# A nanobody against a bacterial DUF3461 family protein

The surface this nanobody covers on its target, a bacterial DUF3461 family protein, combines helices, strands and the loops adjoining them. All structures and outcomes here are computed predictions, and real binding may differ.

Target sequence: MYETLNELGVSDLDQIERYTLRQEGDEDILKIYFKRKKGELFPHSMKFRHGRSKKMVQVDSGTHKYKEVSEISPTMLKLTQELDQLVHHEENVADFKKRILSDIDHLEKVMKRKLDQLRNDIETLE

Starting binder: QVQLVESGGGLVQPRGSLRLSCAASGFSVRLFTMSWYRQAPGKEREMVSTIRSGDDKINYSDSVKGRFTISRDNAKNTVYLHMNSLKPEDTAVYYCNADNGYQQPWGQGTQVTVSS

Predicted complex (target, then binder):
Amino acid sequence: MYETLNELGVSDLDQIERYTLRQEGDEDILKIYFKRKKGELFPHSMKFRHGRSKKMVQVDSGTHKYKEVSEISPTMLKLTQELDQLVHHEENVADFKKRILSDIDHLEKVMKRKLDQLRNDIETLE
Amino acid sequence: QVQLVESGGGLVQPRGSLRLSCAASGFSVRLFTMSWYRQAPGKEREMVSTIRSGDDKINYSDSVKGRFTISRDNAKNTVYLHMNSLKPEDTAVYYCNADNGYQQPWGQGTQVTVSS
């Protein structure tokens, strides 16, 4: 069922929270984020760097001129298809912004709790 | 359960040859950029060679280019480093690595010693 994810060595499919995919030059970078454990500031992630497929496409049929274009590999397509059955893909800037703001809110809450604890510890020293 | 086990190191004469193996378990080597690194005593760990997943694009450090060959055998789930024309400067512990983002795949490595 999730053959390609299993080949990556991902054993905790139910712990996958989200993934991102971006192109960087002639390769694609897939990051899989796992659910945050209690007390953690940041989720664990797995990064998978995979070369893009290349092909020559004709840009002028009359002169046999070609240019090289890159495209996502079949393996990466299968990975994203499997991941899409499990989680939501962050496909646009708005989704990315929402996640970053949520992470900021989480950090603020954790820091406020720690600062309040330190203040309380000082009060009890009298 | 991800595991990488390096083997094939040993003592070899200058200009000799050696093949290192990196056997993987818990994942398929075809899906990762696989790398060899080495660390000589008193030096930082340095990249030797990489083979990228997807298109098998290969890079070598300048110090080994033309002498070393990285290869991948998906059926055996193993990555190799064929080392030819070995020099005393190649003496180091050699490590295999899989670029997976959150694991430290460094093991004990395999010692390669080229006699001076």

Numbering runs sequentially along each chain, not by an antibody scheme. Substitutions are always in the binder, and each variant is compared with the incumbent, the best design so far.

## The helix face and its surroundings

Problem: Does R30D+L31V+T33Q make a better binder?

Solution: No, it is predicted to be worse. In CDR1, R30 forms a salt bridge with target E7, L31 packs against target E7 and L8, and T33 grazes target R49. The variant cannot be placed reliably, perhaps because aspartate repels E7 and valine has less reach.

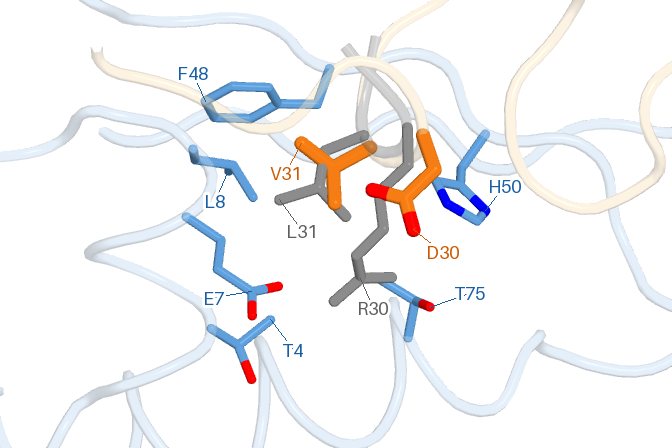
L31V and R30D near target E7, L8 and F48, with old side chains gray, new ones orange and target residues blue. Only one of the repeated predictions is pictured each time, with dashes for its possible hydrogen bonds; the text counts only contacts that most of the models share.

Problem: What does G26Y+G54N do to affinity?

Solution: It leaves predicted affinity about the same. Position 26 in CDR1 still only brushes the target. In CDR2, N54 turns glycine's light touch into packing on target H50 and G51, with hydrogen bonds to target S53 and the G51 backbone. Extra contacts do not guarantee a gain.

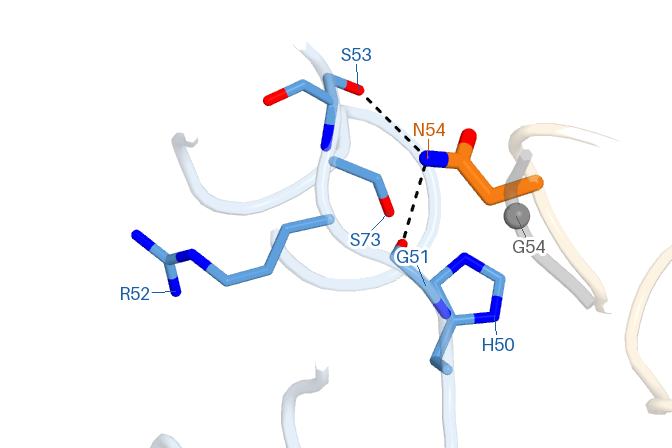
G54N beside target H50, G51 and S53.

Problem: Would F32M+D55W be worth keeping?

Solution: No, predicted binding declines, and the pose becomes uncertain. Binder F32 packs on target L8 and F48, while D55 sits near the like-charged target D26. Tryptophan removes that repulsion, but its bulk or methionine's flexibility may cost more.

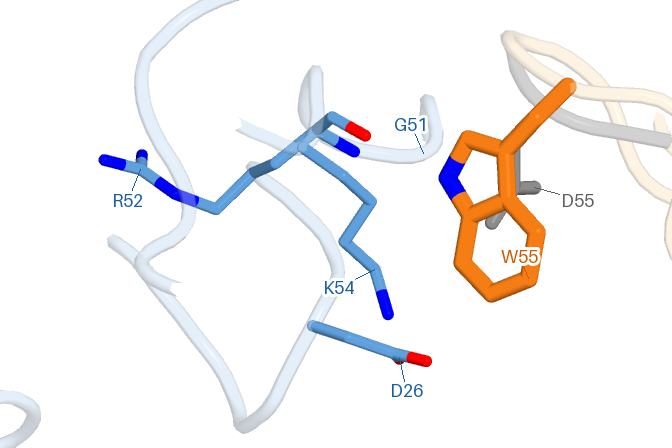
D55W near target D26, G51 and R52.

Problem: What does L31R+G101H do to the strength of the complex?

Solution: It greatly weakens the modelled complex, leaving no dependable pose. Arginine brings charge to where leucine meets the nonpolar target L8. Histidine may also crowd target S45 and K47, which G101 in CDR3 skims.

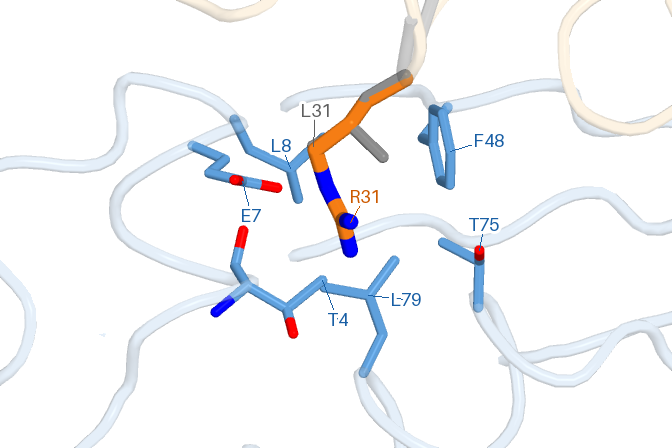
L31R, laid onto the earlier design's pose, near target E7, L8 and F48.

Problem: Tighter or looser binding after R30H+L31M+R52K?

Solution: Neither, the model suggests. H30 trades the salt bridge to target E7 for a hydrogen bond. M31 preserves leucine's packing and adds target T75. In CDR2, K52 keeps arginine's salt bridge to target E27 but loses target D26 and G51. Each replacement seems to retain enough of the original chemistry.

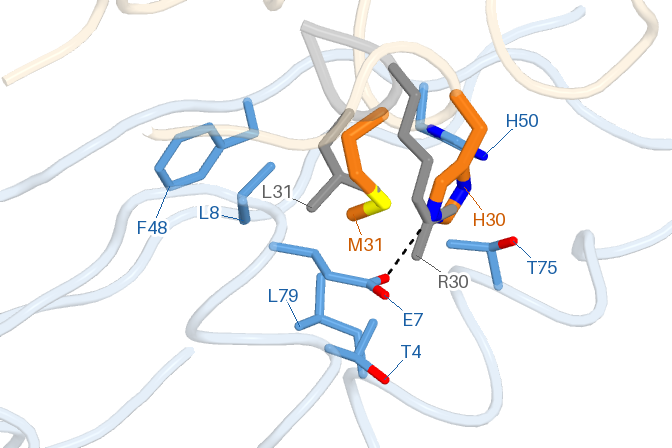
L31M and R30H near target E7, L8 and T75.

Problem: Does G26A+G54E+Y102V make a weaker binder?

Solution: Yes, weaker in prediction, with no settled pose. Both glycines make only faint contact, whereas Y102 in CDR3 packs on target M46. Valine may fall short of M46, or glutamate may fit poorly beside target H50.

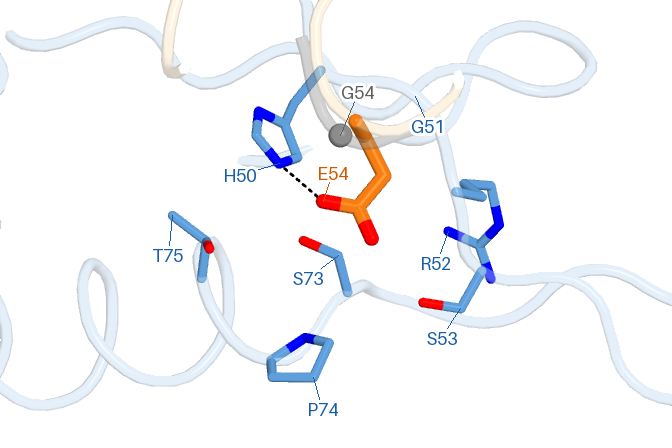
G54E near target H50, G51 and S73.

## The strand around target H50

Problem: Does L31H+R52H+S53L improve the binder?

Solution: No, it is predicted to be far worse, and its placement is unclear. Binder S53 hydrogen-bonds to target H50 and the R49 backbone, which leucine's side chain cannot do. The histidines also replace L31's nonpolar surface and R52's dependable charge, so all three substitutions are suspects.

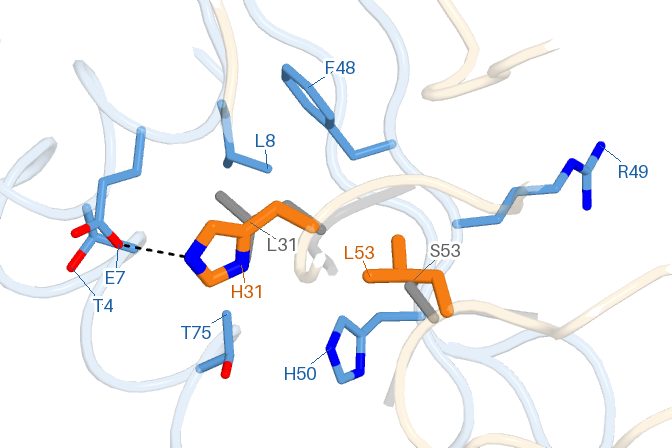
L31H and S53L near target L8, R49 and H50.

Problem: How does L31F+G54T affect affinity?

Solution: It reduces predicted affinity, and no clear pose emerges. A rigid ring may not fit where leucine meets target E7 and L8. Threonine may also suit the CDR2 backbone less well than glycine or asparagine, which adopt unusual turn angles more easily.

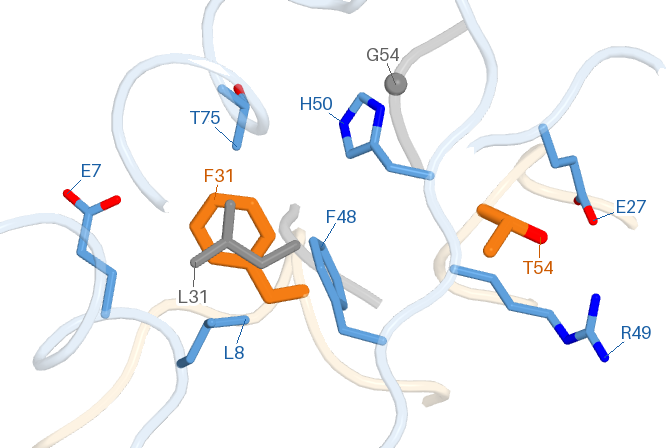
L31F and G54T near target L8, F48 and H50.

Problem: If G26D+L31V+R52N were adopted, would it be worth keeping?

Solution: No, predicted binding falls sharply and the pose is unresolved. Neutral asparagine cannot replace R52's salt bridges to target D26 and E27. Valine again shortens position 31, and aspartate adds charge near target G9.

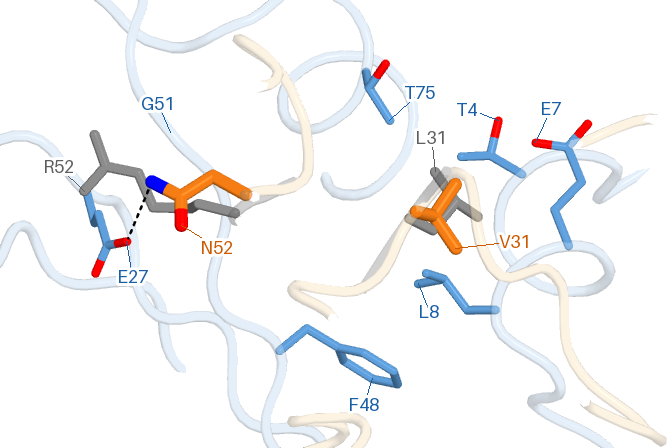
L31V and R52N near target L8, E27 and G51.

Problem: What does T33N+S53P do to the complex?

Solution: It strengthens the modelled complex, and this variant becomes the incumbent. N33 gives up threonine's faint touch on target R49. P53 loses serine's side-chain hydrogen bonds but packs on target H50 and keeps the backbone bond to target G51. Binder L31 gains a backbone hydrogen bond to H50, and binder D55 packs on G51. Proline may brace the loop, though its effect is not isolated.

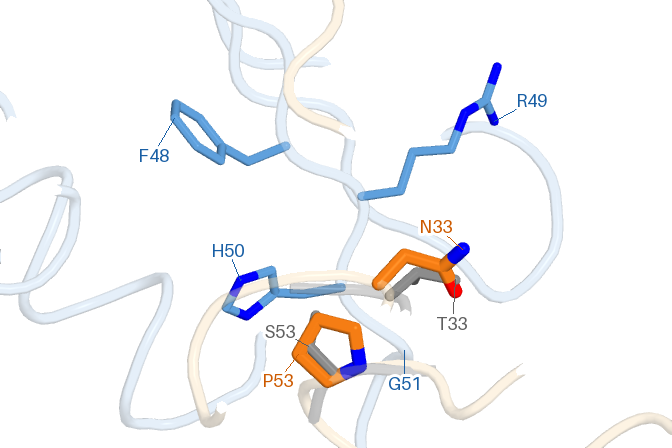
S53P and T33N near target R49, H50 and G51.

## CDR3 and the patch around target M46

Problem: Tighter or looser after N100Y+Y102N?

Solution: Tighter, by prediction, so both substitutions join the incumbent. Binder N100 packs on target M46 and F48 and bonds to the target K47 backbone. Y100 keeps M46 and instead hydrogen-bonds to the backbone of target L8 and G9. N102 surrenders tyrosine's packing on target H44 and M46, and binder D55 no longer sits close to target D26. The ring may be more useful at 100, where it spans two target segments.

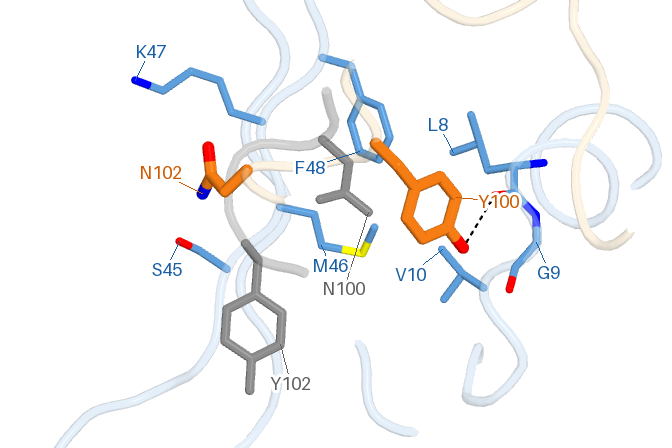
N100Y and Y102N near target L8, G9 and M46.

Problem: Does Y100H+N102F weaken binding?

Solution: No, predicted binding is essentially unchanged. H100 keeps the hydrogen bond to the target L8 backbone but loses target G9 and M46. F102 packs on target S45, which asparagine only grazes, and may compensate.

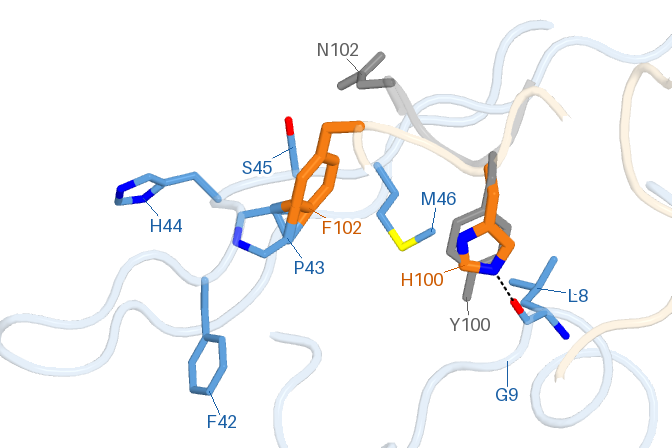
Y100H and N102F near target L8, S45 and M46.

## The CDR1 and CDR2 contacts

Problem: Does G26A+S28A+P53L make a better binder?

Solution: No, the model finds it much worse and cannot place it reliably. Binder G26 contributes little contact, but A28 lacks serine's hydroxyl for bonding to target E7. Leucine may be too bulky where P53 rests on target H50.

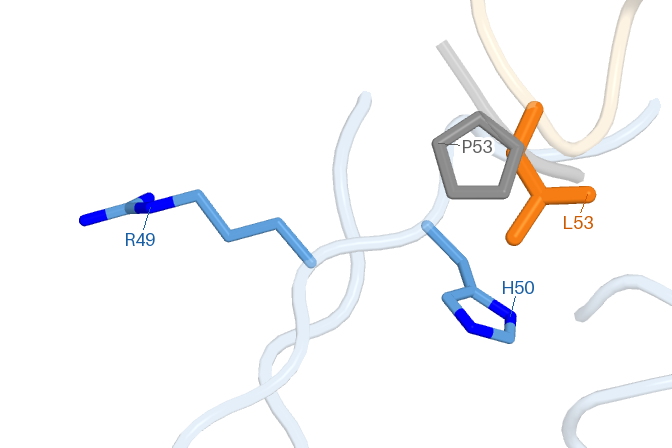
P53L beside target R49 and H50.

Problem: What happens to affinity with P53F+K57G+G101T?

Solution: Predicted affinity drops steeply, with no convincing pose. Phenylalanine may crowd target H50, and glycine removes K57's salt bridge to target D26. Threonine could disturb the backbone hydrogen bond that G101 makes with target K47.

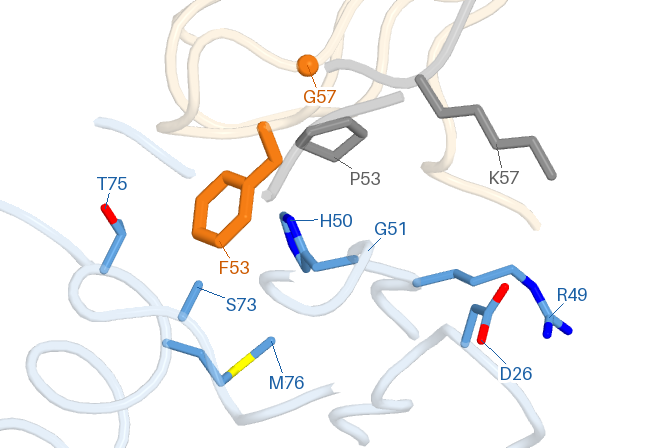
P53F and K57G near target D26, H50 and G51.

Problem: Would R52P+K57S+Y100I be worth adopting?

Solution: No, predicted binding declines severely and the pose is in doubt. The binder loses both positive charges facing target D26 and E27. Isoleucine also lacks the polar group with which Y100 bonds to the backbone of target L8 and G9.

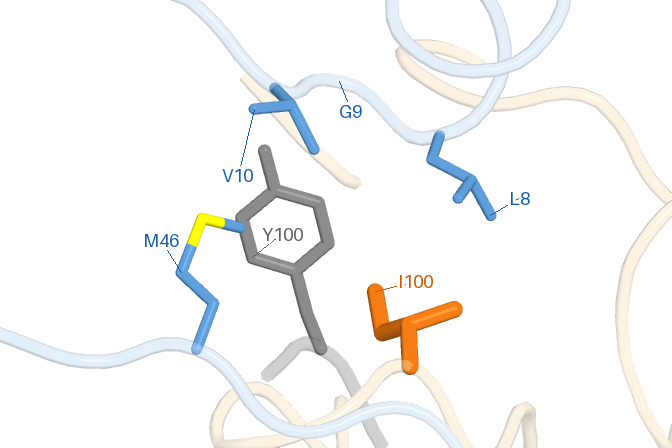
Y100I near target L8, G9 and M46.

Problem: What does G26R+G54L do to the strength of the complex?

Solution: It weakens the predicted complex greatly, leaving its arrangement uncertain. Both glycines only skim the target, so lost contacts do not explain this. Size alone seems insufficient too, since tyrosine and asparagine are tolerated here.

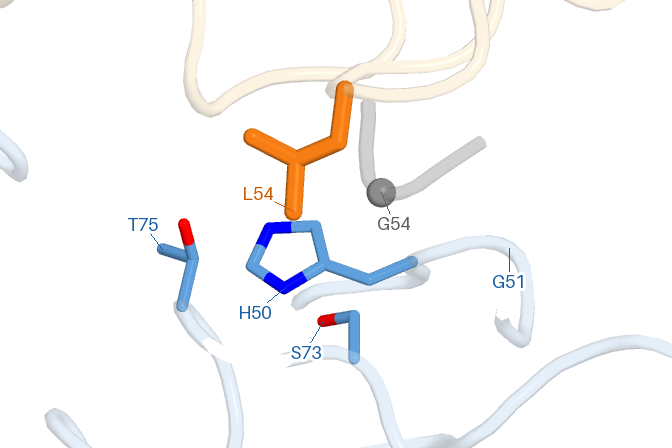
G54L near target H50, G51 and S73.

Problem: Tighter or looser after G26V+F32I+D56G?

Solution: Tighter in the model, and all three are carried forward. V26 remains peripheral, and position 56 has no steady contact before or after. I32 keeps phenylalanine's packing on target F48 but releases target L8. Binder L31 now packs on target H50, D55 bonds backbone to backbone with target G51, and Y100 packs on target G9. In exchange, binder S28 loses a hydrogen bond to target E7, L31 loses target T4, and Y100 loses its bond to target L8. The loops may settle better, but no single substitution can be credited.

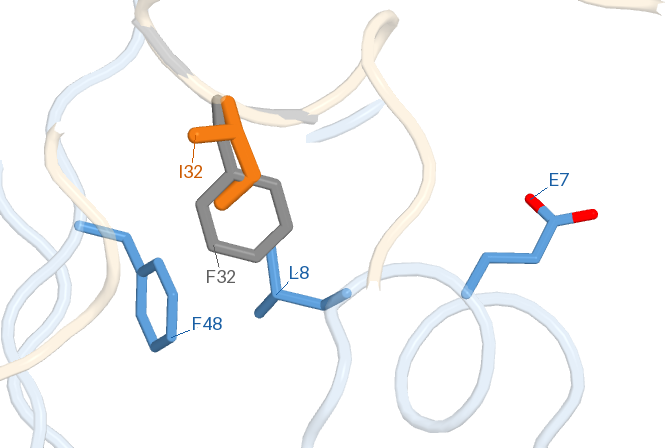
F32I near target E7, L8 and F48.

## The whole interface

The best design carries G26V+F32I+T33N+S53P+D56G+N100Y+Y102N. It is predicted to bind far better than the start, with a confidently modelled interface.

Final binder: QVQLVESGGGLVQPRGSLRLSCAASVFSVRLINMSWYRQAPGKEREMVSTIRPGDGKINYSDSVKGRFTISRDNAKNTVYLHMNSLKPEDTAVYYCNADYGNQQPWGQGTQVTVSS

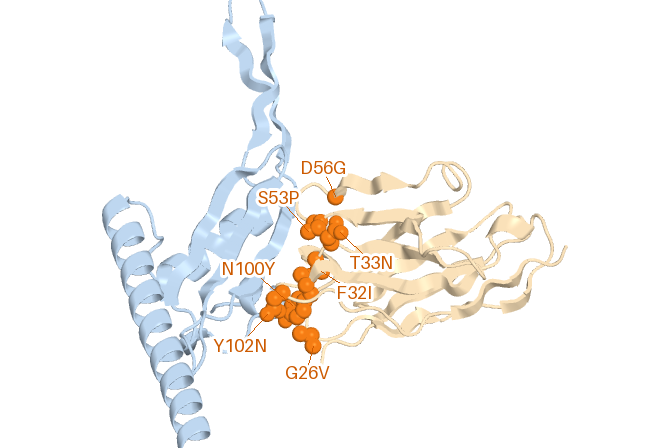
The final complex, with the target pale blue, the binder pale orange and side chains that differ from the start as orange spheres.

Because substitutions come in groups, preferences at single positions are inferences. In CDR1, the predictions favor S28 and a positive or hydrogen-bonding residue at 30 against target E7. They favor leucine or methionine at 31 against target L8, and isoleucine or phenylalanine at 32 against target F48.

In CDR2, they favor positive side chains at 52 and 57 for target D26 and E27, and a compact residue at 53, particularly proline, against target H50. Backbone bonds from 53 and 55 hold target G51. In CDR3, they favor a ring that can hydrogen-bond at 100, such as tyrosine reaching target G9, M46 and F48.

The predictions argue against an acid at 30, valine, rings or charge at 31, bulk at 53, and removing the positive charges in CDR2. Position 54 is safest as glycine or asparagine, and 101 as glycine.